Client: A helical phenylalanine stands out at this site on the carrier domain-containing protein from Vallitalea guaymasensis. What does a nanobody need in order to bind there?

The target sequence is: MTDNNIKEQIVNLINTVKGINLKEEDYDEHLFSSKIDLSPRDLVYVFLKIEELFKTKIPEENIINEDFITINKITEIVSSVR

The starting nanobody is: QVQLQESGGGLVQAGGSLRLSCAASGSTSGILVTGWYRQAPGKLRELVAAILFFGLKIYADSVKGRFTISRDNAKNTVYLQMNSLKAEDTAVYYCNAFVILGGDPSDYWGQGTQVTVSS

Structure prediction before any mutation:
């Protein structure tokens, strides 16, 4: 699965969760910024759906605060653990 | 099913430090988010910091660089280290645990602990 396909699925998931339409300029935006405004619960839902969609388990120690906070960073993590 | 007990609040001089503790008991294996919220008189309850089950830490902009959330899984306890306290940090601080059990989301709240910052 390519990084672009992975990214598209993550974007679609977040768009669905928040009812928004993210654009490419948003892919480095902090998910908790006022522009995207995910809550902690939203991110837990997103995390769990990512594990389901990509049939993977992301160990807690493989995620650091700075790395699971933008669409591009999440895409990198998923690509690395697929 | 989850009980939360806060401790560590009190009166402190501006510029000082406090460490809040939130001890969880009961069915704690299902906790997905543990966090600290605060409510000042006449204001809405606001998120201060949270730690997600996969280790991500989240901070409100007003506390970044001053507050640190941490977790001790062996004790089922989450801490909030509050440094460089300001009068605006005065509030009741509530511990929250977000759980999904049997597909149903639930929030559990502590009774709150008062933090008062004097100048």
């Amino acid at each position: 699965m390519t990084d672009n396909n992975i990214k598209e699925q993550i974007v679609n998931l977040i768009n669905t969760v928040k009812g928004i339409n993210l654009k490419e300029e948003d892919y480095d935006e902090h998910l908790f910024s006022s522009k995207i405004d995910l809550s902690p619960r939203d991110l837990v839902y997103v995390f769990l759906k990512i594990e389901e969609l990509f049939k993977t388990k992301i160990p807690e120690e493989n995620i650091i605060n700075e790395d699971f906070i933008t669409i591009n960073k999440i895409t990198e993590i998923v690509s690395s653990v697929r | 099913q989850v009980q939360l007990q806060e401790s560590g609040g009190g009166l402190v001089q501006a510029g000082g430090s406090l460490r809040l503790s939130c001890a969880a008991s009961g069915s704690t294996s299902g906790i997905l988010v543990t966090g600290w919220y605060r409510q000042a008189p006449g204001k809405l309850r606001e998120l201060v910091a949270a730690i997600l089950f996969f280790g991500l830490k989240i901070y409100a902009d007003s506390v970044k660089g001053r507050f640190t959330i941490s977790r001790d899984n062996a004790k089922n306890t989450v801490y909030l280290q509050m440094n460089s306290l300001k009068a605006e940090d005065t509030a009741v601080y509530y511990c929250n645990a977000f759980v999904i059990l049997g597909g149903d989301p639930s929030d559990y709240w502590g009774q709150g602990t008062q933090v008062t910052v004097s100048s």

Consultant: Every structure and outcome here is a computed prediction, not a measurement. Numbering runs sequentially along each chain, with no antibody scheme. Each variant is compared with the parent, the best design so far.

Client: Is the variant with Val33 to Phe and Asp107 to Trp going to bind worse?

Consultant: Yes, it is predicted to bind worse. The changes put bulky aromatics in CDR1 and CDR3, but neither design is placed reliably on the target, so contacts cannot explain the result.

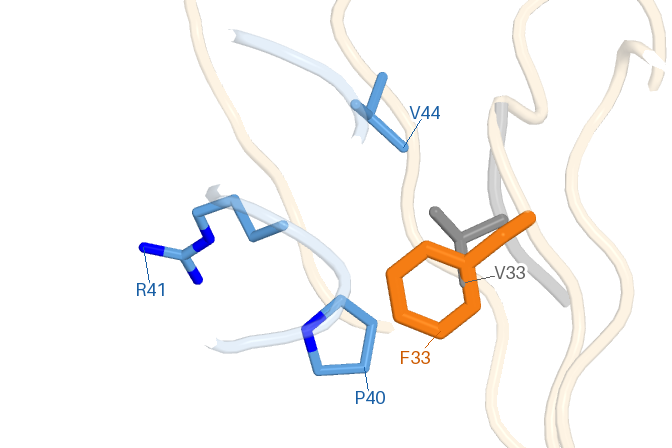
Val33 to Phe, with the old side chain gray, the new one orange, and target Pro40, Arg41 and Val44 blue. These views use one predicted model apiece and draw its polar contacts as dashes; the description keeps to bonds found in a majority of the models.

Client: True or false: Phe98 to Trp would cost some binding.

Consultant: False; it gains predicted binding and becomes the parent. The nanobody now has a credible placement, with this CDR3 residue against target Arg41, Val44 and Tyr45. The larger ring system probably spans that helical patch better.

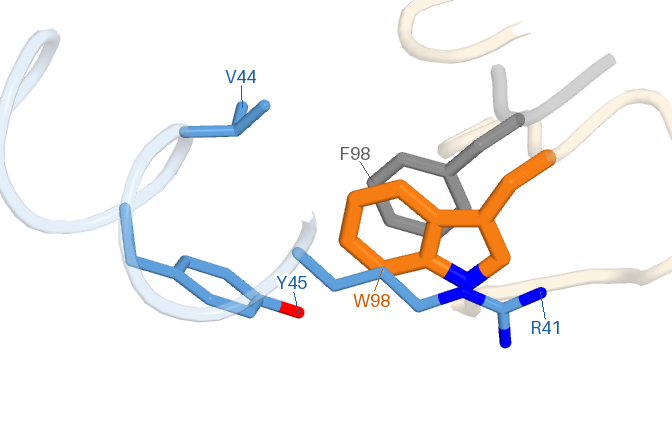
Phe98 to Trp, with target Arg41, Val44 and Tyr45.

Client: Say what Phe53 to Tyr does to the interaction.

Consultant: It tightens the modelled interaction and is carried forward. This CDR2 ring still lies against target Val44, Phe47 and Leu48, and now hydrogen bonds to Glu51 and the Leu48 backbone. The hydroxyl seems to add polar anchoring without sacrificing hydrophobic contact.

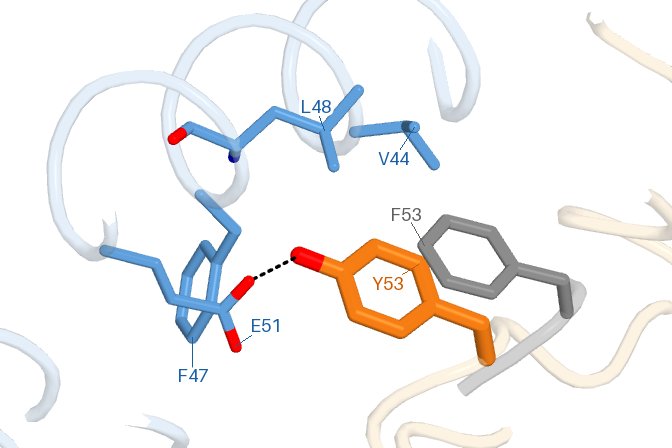
Phe53 to Tyr, with target Val44, Phe47, Leu48 and Glu51.

Client: Will Tyr53 to Arg bind worse?

Consultant: Yes, far worse in the prediction. Arginine forms a salt bridge with target Glu51, but sits near the like charge of target Lys57 and gives up the ring's hydrophobic contacts. Binder Trp98 and Ile100 also lose target Tyr45.

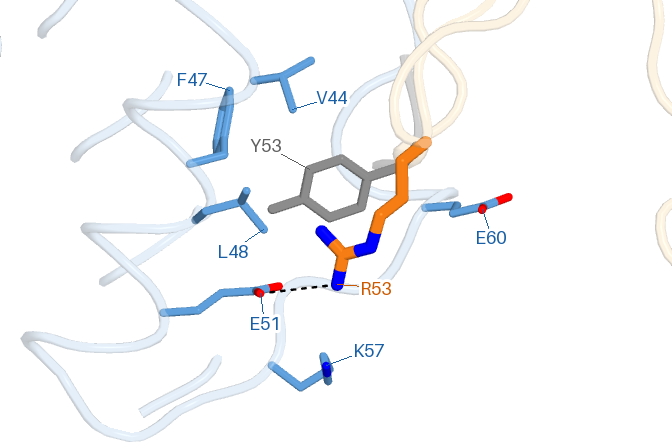
Tyr53 to Arg, with target Phe47, Leu48, Glu51 and Lys57.

Client: True or false: Tyr53 to Lys would cost binding.

Consultant: True, much of the predicted binding is lost, and the nanobody's placement becomes uncertain. Together with arginine, this suggests that a positive charge near target Glu51 cannot replace the ring.

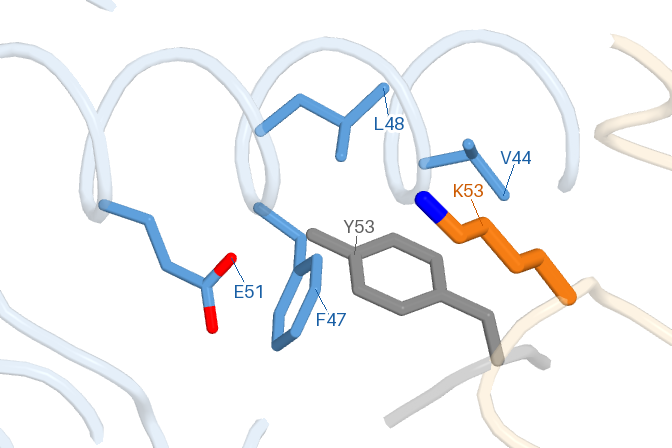
Tyr53 to Lys, with target Val44, Phe47, Leu48 and Glu51.

Client: What does Leu32 to Pro do?

Consultant: It loosens the computed interaction. Leucine in CDR1 rests on target Val44, which proline only grazes. Binder Val33 picks up Val44, but Trp98 and Ile100 lose target Tyr45. Proline may be too short, or may reshape the loop.

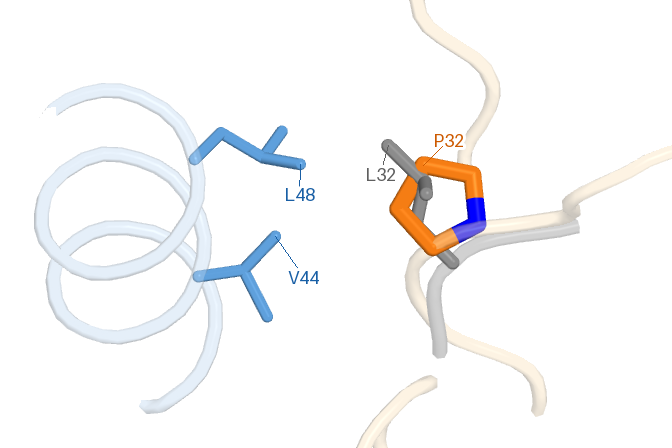
Leu32 to Pro, with target Val44 and Leu48.

Client: Is the Phe54 to Leu variant going to bind worse?

Consultant: Yes, it is expected to bind far worse. The CDR2 phenylalanine meets target Leu43, Val44, Phe47 and Ile63, whereas leucine reaches only target Phe47 and Ile58. Binder Tyr53 also loses its hydrogen bond to target Glu51. Hydrophobicity alone appears insufficient here.

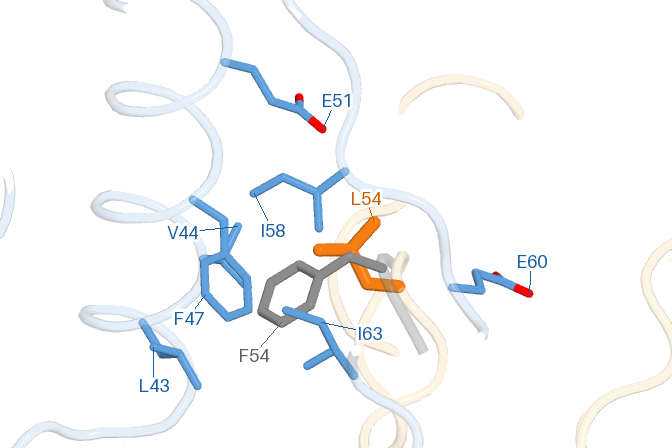
Phe54 to Leu, with target Leu43, Val44, Phe47, Ile58 and Ile63.

Client: True or false: Trp98 to Ile would weaken binding.

Consultant: True, predicted binding drops. Isoleucine keeps target Arg41 but misses Val44 and Tyr45, probably for lack of reach. Binder Leu47 and Ala50 gain contact with target Pro40, while binder Phe54 loses target Leu43 and Val44, suggesting that the whole nanobody shifts.

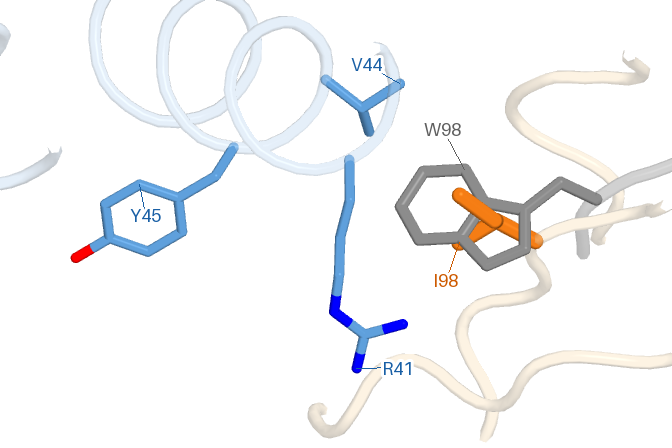
Trp98 to Ile, with target Arg41, Val44 and Tyr45.

Client: Say what Ile51 to Tyr with Leu56 to Phe does.

Consultant: This CDR2 pair loosens the modelled interaction. Ile51 skims target Glu60, and tyrosine finds no lasting partner. Phe56 keeps target Phe32 and Ile69, trading Ile63 for Leu43 and Glu66. The salt bridge from binder Arg71 to target Glu60 disappears, as do the Trp98 and Ile100 contacts with target Tyr45. Neither change can be blamed alone.

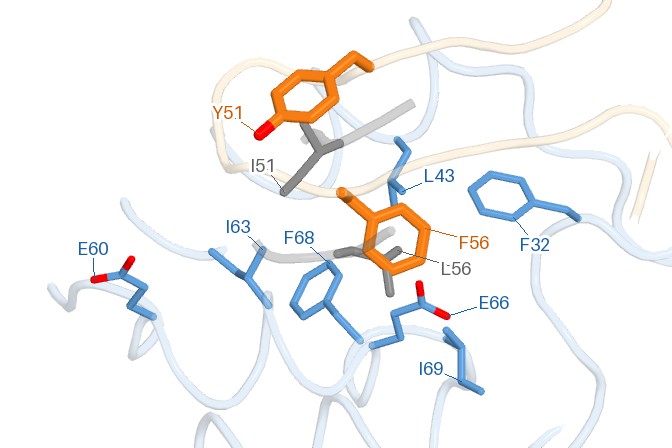
Leu56 to Phe and Ile51 to Tyr, with target Phe32, Leu43, Glu60, Glu66 and Ile69.

Client: Will Leu52 to Asn bind worse?

Consultant: Yes, far worse by prediction. Leucine in CDR2 leans on target Val44, and with asparagine no dependable placement emerges. A polar amide probably suits that nonpolar surface poorly.

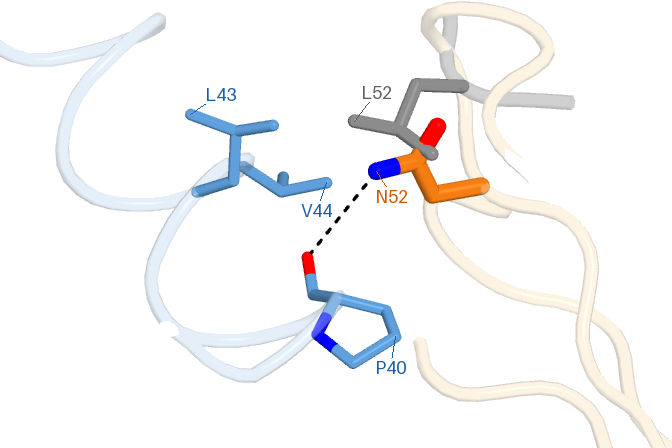
Leu52 to Asn, with target Pro40, Leu43 and Val44.

Client: True or false: Leu32 to His with Val33 to Ile would cost binding.

Consultant: False; predicted binding improves, and both changes join the parent. His32 keeps target Val44 and adds Leu48. Ile33 settles against target Pro40, Arg41 and Val44, where valine only brushes Val44. Binder Ile58 gains target Glu66, though binder Phe54 leaves Val44. Broader coverage of the helix may explain the gain, but the credit belongs to the pair.

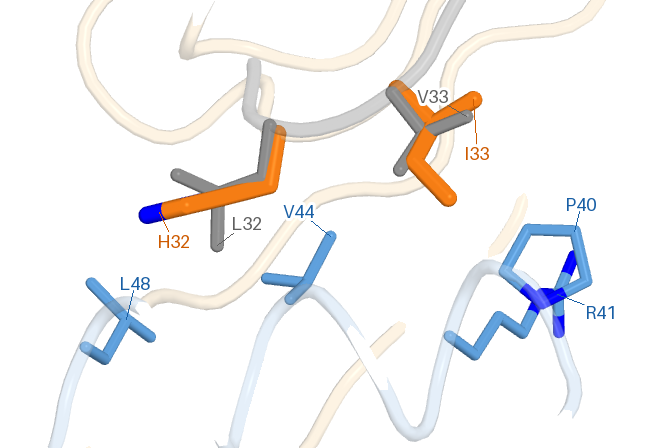
Leu32 to His and Val33 to Ile, with target Pro40, Arg41, Val44 and Leu48.

Client: What do His32 to Asn and Ile100 to Tyr do together?

Consultant: They loosen the computed interaction. Asn32 keeps target Val44 but loses Leu48, which Tyr100 in CDR3 now touches alongside target Tyr45. Binder Trp98 loses Tyr45, perhaps crowded by the new ring, though the two changes cannot be separated.

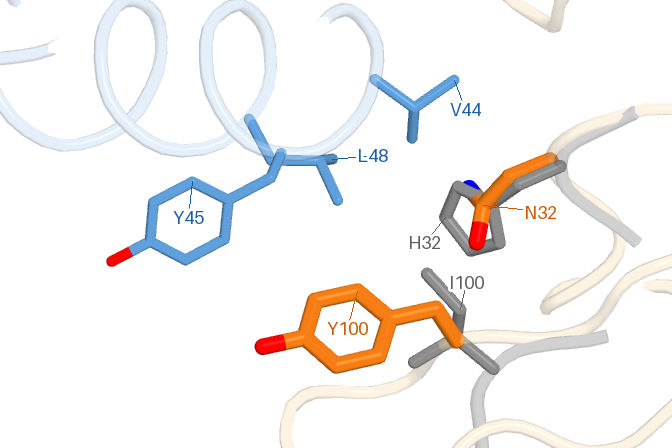
Ile100 to Tyr and His32 to Asn, with target Val44, Tyr45 and Leu48.

Client: Is Phe54 to His going to bind worse?

Consultant: Yes, it is predicted to. Histidine keeps target Phe47 but exchanges Leu43 for Ile63, and binder Tyr53 loses its hydrogen bond to the target backbone. Like leucine, this smaller, more polar ring seems to fit less well than phenylalanine.

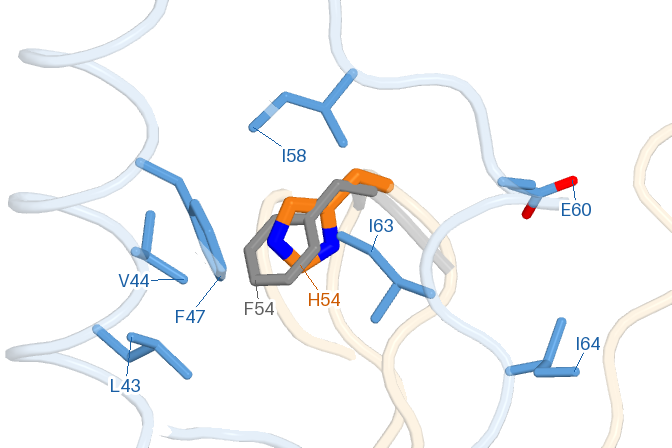
Phe54 to His, with target Leu43, Phe47 and Ile63.

Client: True or false: Ile33 to Leu with Leu56 to Val would cost binding.

Consultant: True, and the predicted loss is large. Leu33 retains target Pro40 but drops Arg41 and Val44. In this parent, Leu56 touches target Phe32 and Glu66, while valine meets only Ile69. Both loops give up contacts despite staying hydrophobic.

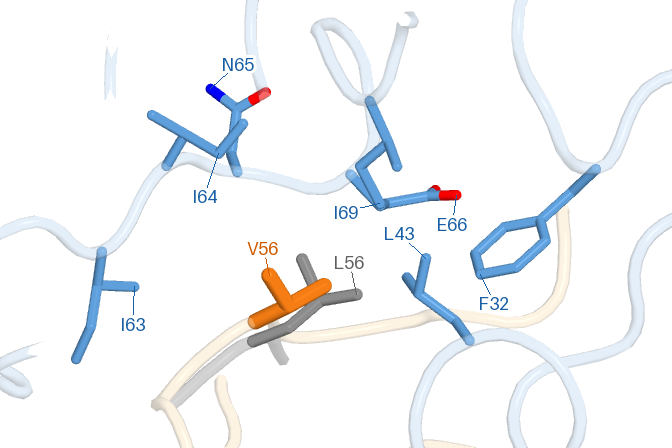
Leu56 to Val, one of the paired changes, with target Phe32, Glu66 and Ile69.

Client: Say what Leu56 to Val does alone.

Consultant: It loosens the modelled interaction, though less than the pair does. Valine again swaps target Phe32 and Glu66 for Ile69, and binder Ile58 loses Glu66. The comparison suggests that Ile33 to Leu adds a cost of its own.

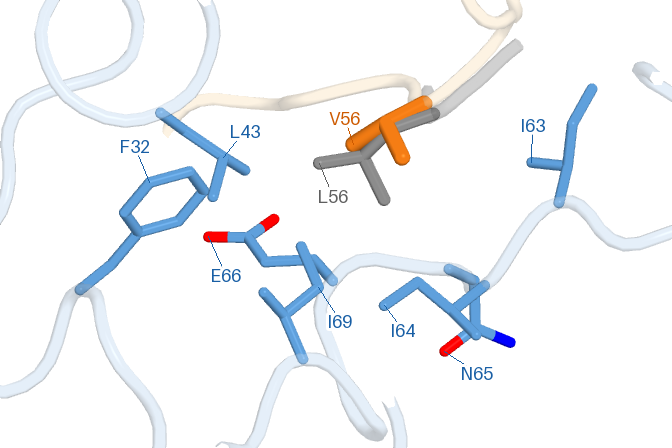
Leu56 to Val, with target Phe32, Glu66 and Ile69.

Client: Will the variant with binder Lys57 to Leu and Trp98 to Asp bind worse?

Consultant: Yes, weaker binding is expected. In CDR2, lysine hardly reaches target Glu66, whereas leucine contacts target Ile63 and forms a backbone hydrogen bond with Ile64. Asp98 makes a salt bridge with target Arg41 but abandons Val44 and Tyr45. Losing the tryptophan plausibly outweighs the gains, though this variant does not isolate it.

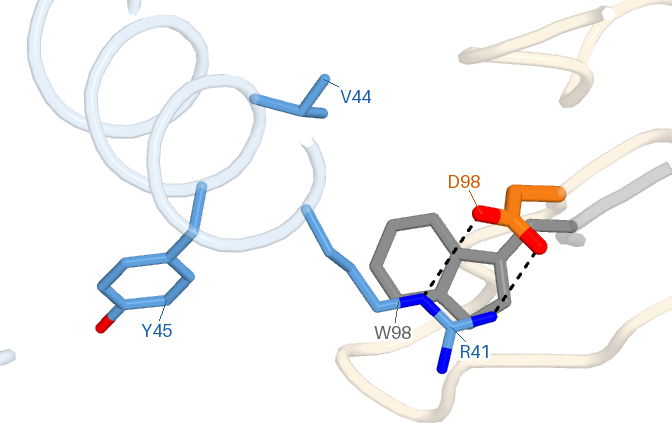
Trp98 to Asp, with target Arg41, Val44 and Tyr45.

Client: True or false: Leu56 to Ile would cost binding.

Consultant: True, computed binding falls. Isoleucine contacts target Ile63 and Ile69 in place of Phe32 and Glu66, and binder Ile58 again loses Glu66. Valine and isoleucine both branch close to the backbone, a shape that may fit poorly here.

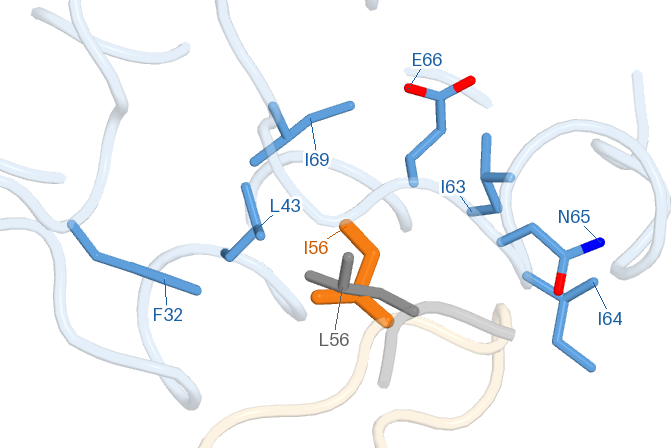
Leu56 to Ile, with target Phe32, Ile63, Glu66 and Ile69.

Client: What does Trp98 to Phe with Gly103 to Asp do?

Consultant: It loosens the predicted interaction. Phe98 holds target Arg41 but not Val44 or Tyr45. Gly103 in CDR3 lightly touches target Tyr45, while aspartate makes no consistent contact. This fits the earlier preference for tryptophan, although Asp103 may contribute.

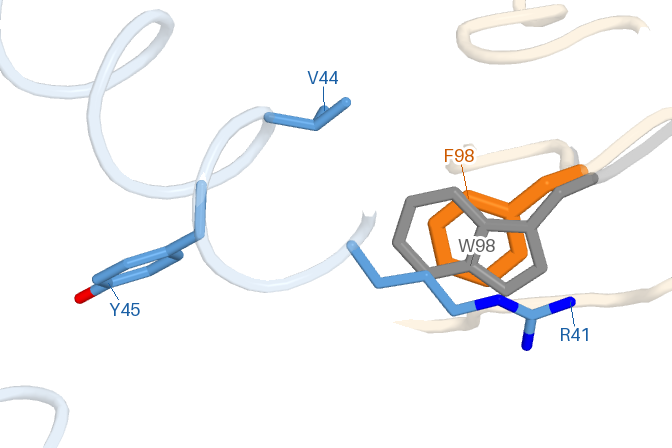
Trp98 to Phe, with target Arg41, Val44 and Tyr45.

Client: Which design comes out best overall?

Consultant: The one carrying Leu32 to His, Val33 to Ile, Phe53 to Tyr and Phe98 to Trp. It is predicted to bind far better than the start, with a confidently modelled interface.

Its sequence is: QVQLQESGGGLVQAGGSLRLSCAASGSTSGIHITGWYRQAPGKLRELVAAILYFGLKIYADSVKGRFTISRDNAKNTVYLQMNSLKAEDTAVYYCNAWVILGGDPSDYWGQGTQVTVSS

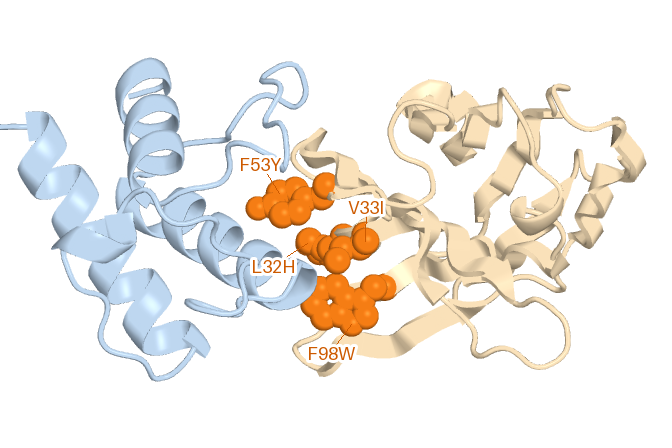
The final complex, with the target pale blue, the binder pale orange, and side chains that differ from the start as orange spheres.

Client: So what does this target want from a binder?

Consultant: The predictions favor close, largely hydrophobic coverage of the target helix around Val44 and Phe47. Binder Trp98 supplies a broad ring across target Arg41, Val44 and Tyr45. Binder Tyr53 combines a ring with hydrogen bonds to target Glu51 and the Leu48 backbone, and binder Phe54 sets a nonpolar ring against target Leu43 and Phe47.

Around them, the predictions favor binder His32 paired with Ile33, and leucines at 52 and 56, the latter reaching target Phe32 and Glu66 in the loops. The model also shows salt bridges from binder Asp107 to target Arg41 and from binder Lys64 to target Glu66, though no variant isolates their value.

They disfavor trading the aromatic anchors for charges, even when a salt bridge forms. They also argue against smaller side chains at binder positions 54 and 98, proline at 32, a polar amide at 52, and branching near the backbone at 56.